Student: The target is an LCCL domain-containing protein from Ciona intestinalis, or possibly one domain of it: MASILAIQKLVDQIKLQLQPVVRVDCVTQDKNIWAGKYLALCPANCNNLTIASLKLWGFLVYTGDSRICQAAIHSGNLNATGGLVKIEKTTGVQKYFGITRNGLTSRSSTFYPSSFQVKPAV

The starting minibinder has 77 residues: SEEERRRRAREFFRRKFERAKREGLISLKTFYSLIVQLAETLNPGAASASRADADDAAGPYSPEDIALFEEIYNSYQ

Co-folded model of the target and the binder:
């Protein structure tokens, strides 16, 4: 029946709508959030380094103690107005490379035991 | 020349990533390590040996380099 594919699509839409949403601030680090996959609601101005210093290591894959909303802007998944972004935890990696992007300069790092990726919320 | 070195590095790693993708058996960890190797080839010393000694050593990457990093990364997703 064609309903199997329709049911699966509906299930996927429900799962997306039920994804946990975590309200965070500009200094919140991924390691302080228990969920392995979540939507982070970031405030505006997390690229303003006069308010909060940069704690950001990596690019594409960030160390778990990197600040979520700073990484979201750095990766290009948010702008300075803030909003929702998807965060997915991954295992640690042996090396991370830093880069200047979107007005933020991330550092390189050696091994860190946990990582996260930043993806669009939708 | 430096431009040619970078072009050769991009070409070399692009072929390496295409082969890895066709084989379909690598983890994100392994895939990202290849991206780091490309970054180190483009800017030697881009990844530090120790986190305690890590500085903001972000080297200059051209828009072409950044586009390549993102293209490769998005192809894994």

Where does it sit?

Tutor: On loops and strands where the target's hydrophobic F59, L60, V61, F97 and I99 are joined by charged D65, K95 and R101. All structures and binding effects here are computed and would need experimental testing.

Student: What does Y61F/Y73H do in round one?

Tutor: Predicted affinity falls sharply. Loop residue 61 loses its hydroxyl but keeps target I99 and adds F97. In helix 4, H73 retains target L60 without tyrosine's hydrogen bond to Q117, and binder Q77 loses its bond to target K119. Either mutation could be responsible.

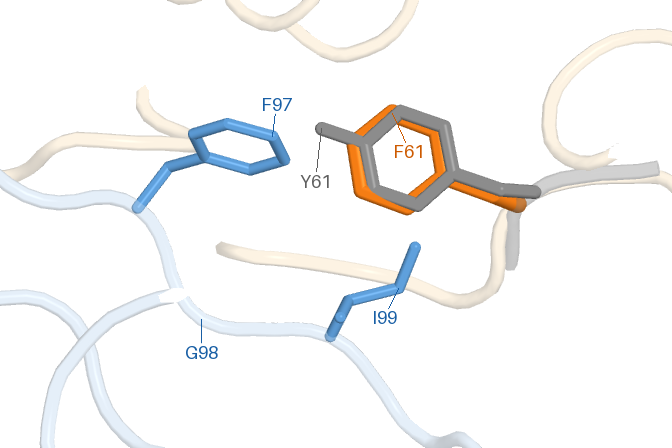
Y61F beside target F97, G98 and I99, with the old side chain gray, the new orange and target residues blue. Each close-up shows one of several predicted models, with close polar atoms joined by dashes; the text counts only contacts that most of the models share.

Student: And K29L/D56G/Y73H?

Tutor: It ranks far lower than the start. H73 trades its bond to target Q117 for one to R101, helix 2 residue 29 loosens against target V93, and loop residue 56 stops grazing target R107. Binder Y32 also loses its hydrogen bond to the target's F59 backbone.

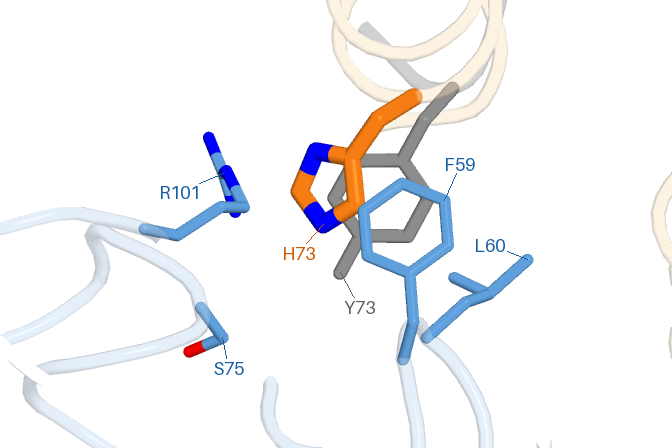
Y73H near target F59, L60 and R101, with the old binder overlaid on the new pose.

Student: What about I35H/A39G in helix 2?

Tutor: Computed binding goes down steeply. I35 lies against target L60 and F97, whereas histidine meets V61 instead. Glycine removes the methyl group resting on target F97. That hydrophobic patch probably prefers nonpolar cover.

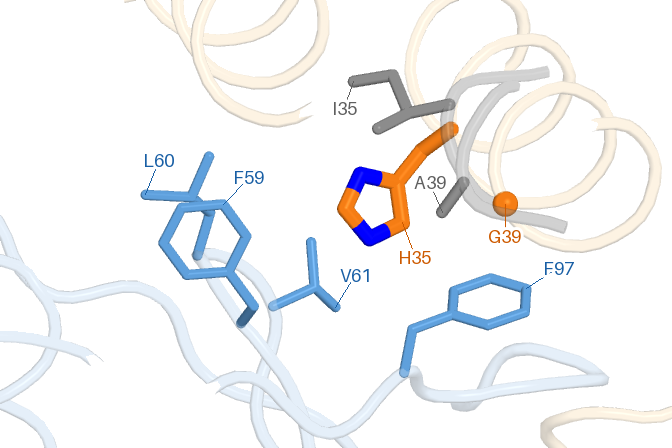
I35H/A39G with target F59, L60, V61 and F97.

Student: How does A49Q/A58F fare?

Tutor: It underperforms badly in silico. Of these loop residues, Q49 only skims the target, as alanine does, while F58 loses alanine's contact with target I99. The ring may not fit there.

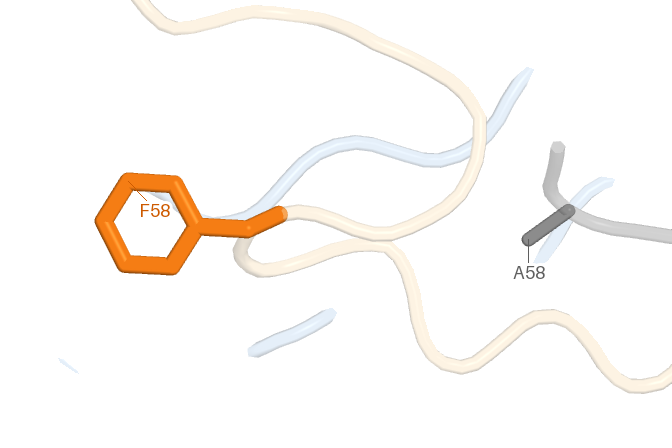
A58F, with the old binder overlaid on the new pose.

Student: What happens with A52D/I72M?

Tutor: Predicted affinity rises, making this the running best. Neither loop position 52 nor helix 4 position 72 steadily touches the target, before or after. Binder R51 gains hydrogen bonds to target W57 and T63, and binder Y73 settles against target Q117, so the benefit may be indirect.

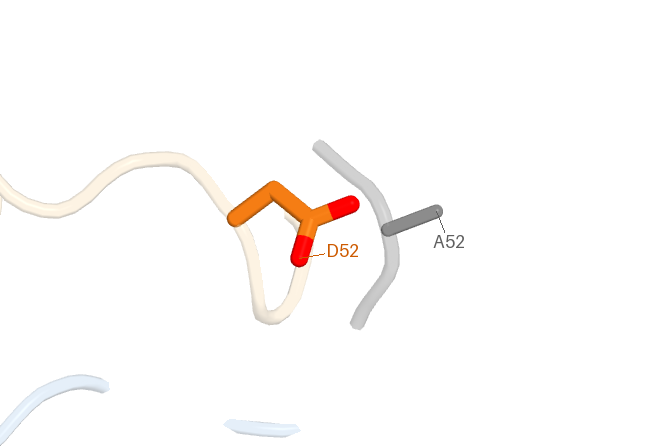
A52D, with the old binder overlaid on the new pose.

Student: And adding S50A/A58G to that?

Tutor: The design ranks lower. Residue 50 still grazes target S108, and G58 brushes more of the target around T100 and T105 without firm contact. The contacts offer little explanation, though glycine may loosen the loop.

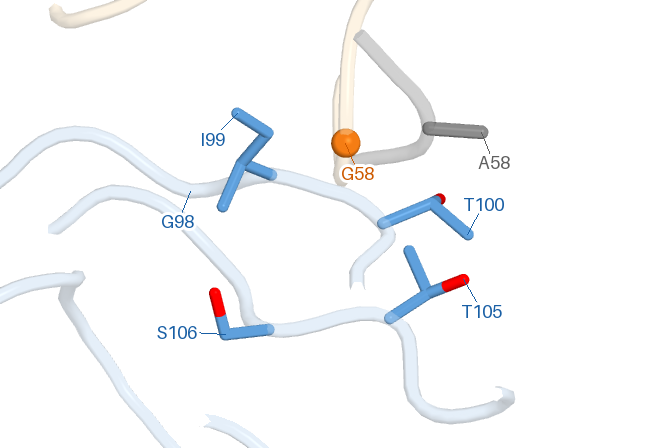
A58G near target I99, T100 and T105.

Student: What does L28S/R51H do?

Tutor: It is predicted to impair binding. In helix 2, serine gives up leucine's contacts with target T90 and Q117. In the loop, H51 keeps target W57 and S109, but the salt bridge to D65 becomes a hydrogen bond. Mostly neutral histidine probably suits that carboxylate less well.

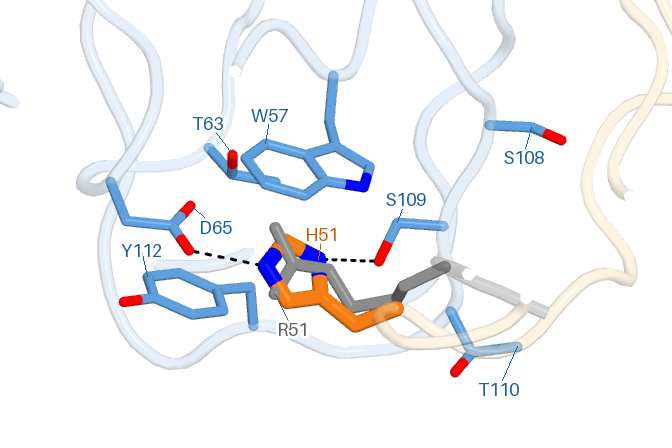
R51H among target W57, T63, D65 and S109.

Student: How about Y32M/A39E/E40D?

Tutor: Computed binding drops a long way, and the binder cannot be placed reliably. The old contacts suggest why: Y32 bonds to the target's F59 backbone amid hydrophobic neighbors, A39 meets target F97, and E40 pairs with target K95. The mutations remove the ring and hydroxyl, put charge by a nonpolar surface and shorten the acid.

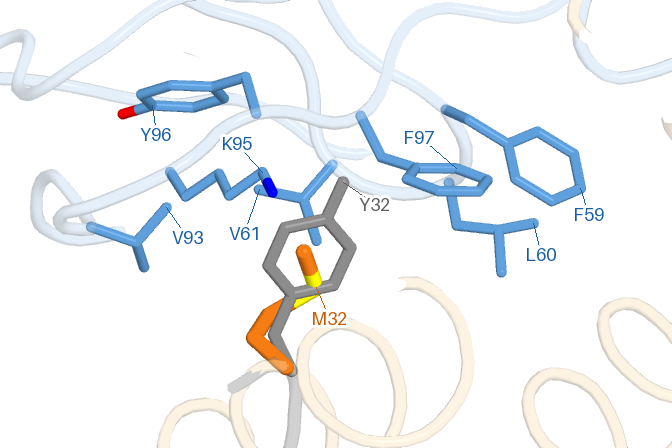
Y32M with target F59, V61, V93 and F97.

Student: What comes of A57L/Y73S?

Tutor: It ranks far lower. Loop residue L57 engages target T105 and R107 more than alanine does, but S73 loses Q117 and scarcely reaches L60 on the target. Binder Y32 and I35 lose contacts too, suggesting that the ring at 73 supports the wider interface.

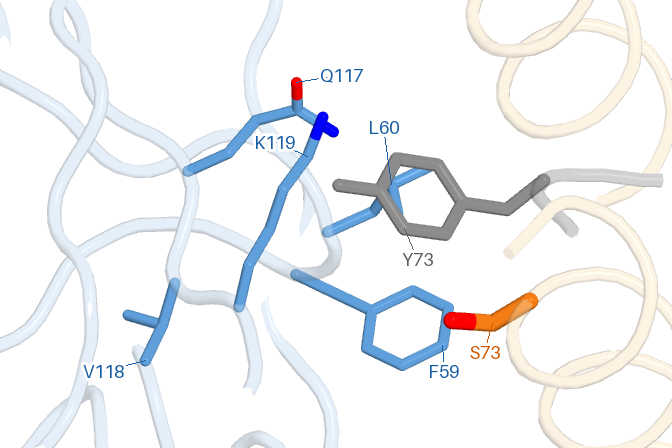
Y73S near target F59, L60 and Q117.

Student: And L28A/I35A/A39M?

Tutor: Predicted affinity falls heavily, with no dependable binding geometry. Trimming L28 and I35 presumably uncovers target T90, Q117, L60 and F97, while methionine may crowd F97 where alanine fits.

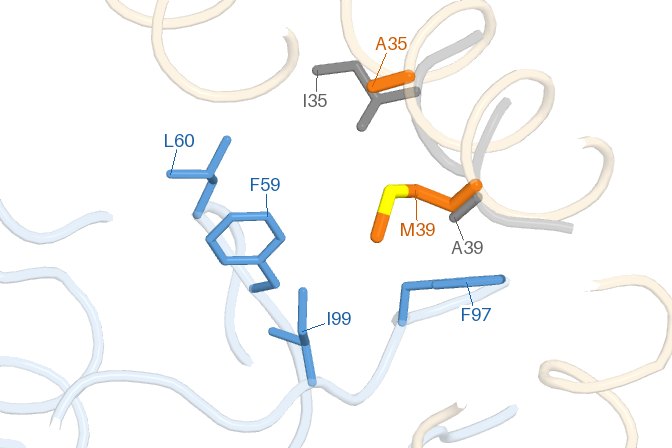
I35A/A39M with target F59, L60, F97 and I99.

Student: Where does A47K/A58V/Y73W land?

Tutor: It outperforms the running best in silico and replaces it. W73 loses the hydrogen bond to target Q117 but spreads across L60, V61 and Q117, plausibly burying more hydrophobic surface. Helix 3 residue 47 goes from glancing contact to bonding target K95 through its own backbone, and V58 has no lasting contact. No mutation earns the credit alone.

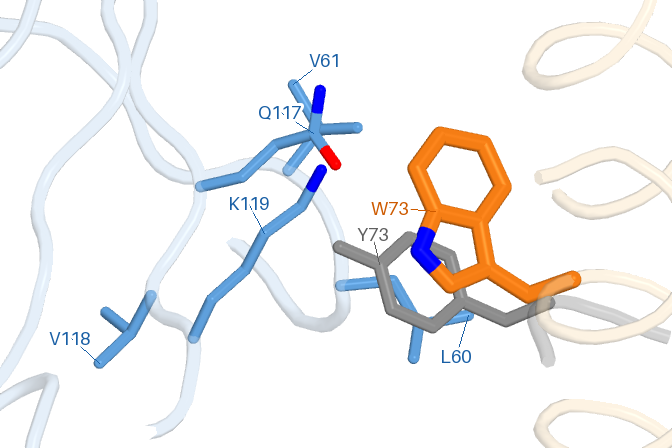
Y73W beside target L60, V61 and Q117.

Student: From there, what does A46G/Q77N do?

Tutor: Computed binding goes down. At the binder's end, shorter asparagine loses glutamine's hydrogen bond to target Q117. G46 sheds faint contacts with target K95 and S108 and may destabilize helix 3.

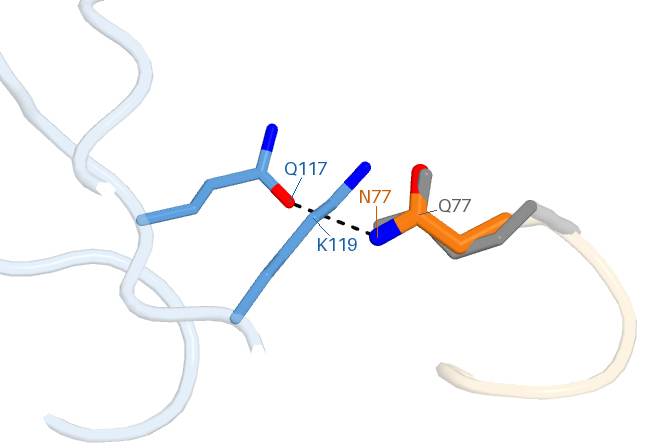
Q77N near target Q117 and K119.

Student: What about K47A/D56G/W73H?

Tutor: It underperforms in silico. H73 hydrogen-bonds to target Q117 but loses V61. A47 touches target K95 without the backbone bond, and residue 56 stays clear of the target. The new bond apparently does not repay the losses.

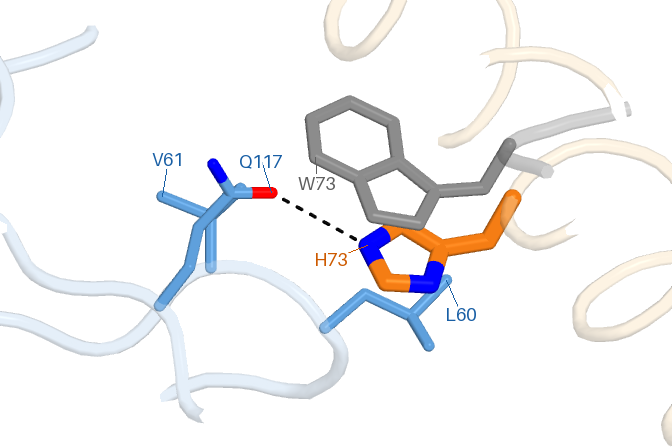
W73H with target L60, V61 and Q117.

Student: And E70I/W73H?

Tutor: This pair is predicted to impair binding. In helix 4, I70 keeps target F59 but cannot form glutamate's salt bridge with R101. H73 again exchanges broad cover for a bond to target Q117.

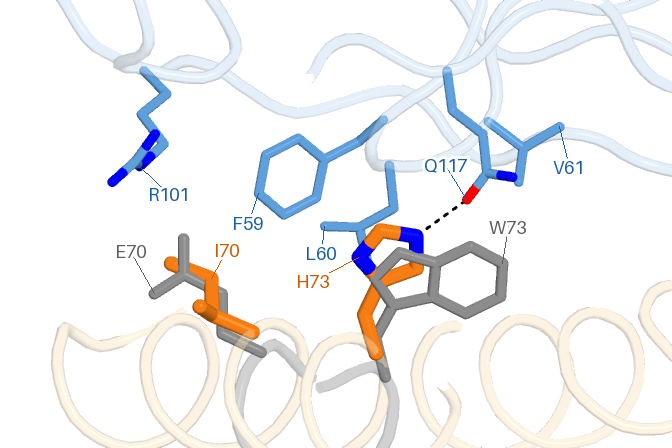
E70I/W73H near target F59, L60, R101 and Q117.

Student: How does E3R/V58A/W73H compare?

Tutor: It ranks far lower. H73 holds only target L60, while binder I66 and E70 lose target I99 and F59, respectively. A58 merely brushes target T105, and residue 3 in helix 1 remains outside the interface. Helix 4 seems less well seated.

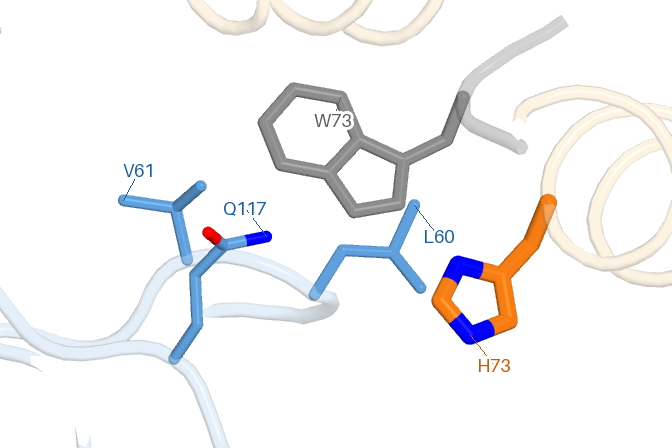
W73H beside target L60, V61 and Q117.

Student: What happens with L28A/K47E/Y61W?

Tutor: Predicted affinity falls sharply. W61 keeps target I99 and adds F97 and a bond to the G98 backbone. However, E47 loses its backbone bond to target K95, A28 loses light contacts, and binder Y32 switches its bond from the target's F59 backbone to that of K95. Local gains can accompany a poorer prediction overall.

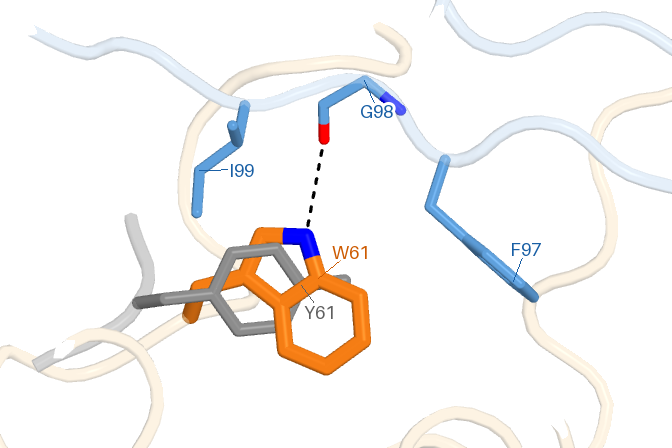
Y61W with target F97, G98 and I99.

Student: And V36K/A49R/R51K?

Tutor: Computed binding goes down greatly, and the binder's placement is uncertain. Replacing V36, which rests against target K95, may bring like charges together. Lysine at 51 probably cannot reproduce arginine's network with target T63, D65 and S109, while R49 adds bulk at a marginal contact.

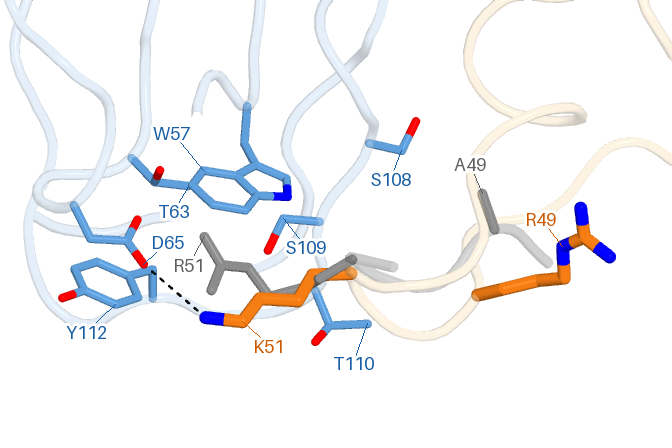
A49R/R51K near target W57, T63, D65 and S109.

Student: Which design ranks highest overall?

Tutor: The one from round eleven, carrying A47K/A52D/A58V/I72M/Y73W. It ranks higher than the start and has a confidently predicted interface: SEEERRRRAREFFRRKFERAKREGLISLKTFYSLIVQLAETLNPGAKSASRDDADDAVGPYSPEDIALFEEMWNSYQ

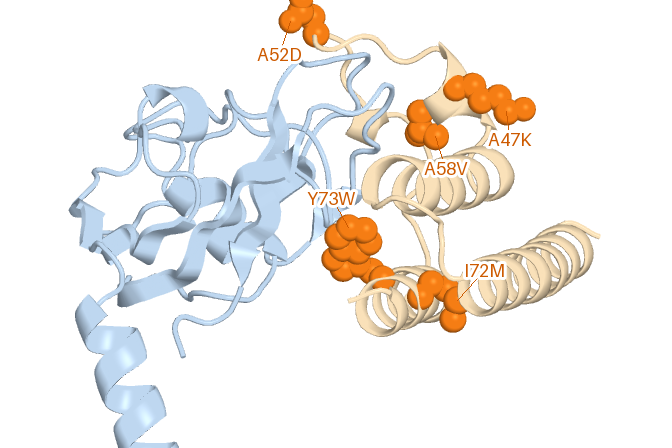
The final complex, with the target pale blue, the binder pale orange and side chains differing from the start as orange spheres.

Student: So what does this target want from a binder?

Tutor: Because mutations come in groups, preferences at single positions are inferences. The predictions favor hydrophobic cover over target F59, L60, V61, F97 and I99. The binder supplies it through Y32, with its bond to the target backbone, nonpolar I35, small A39, and Y61, I66 and F69, plus a large aromatic at 73, tryptophan in the best design.

Around that core, they favor binder E40, R51 and E70 paired with target K95, D65 and R101, respectively, and glutamine at 77 to reach target Q117. They disfavor designs with histidine or serine at 73, a polar or trimmed residue at 35, bulk or charge at 39, lysine at 36, or a substitute for arginine at 51.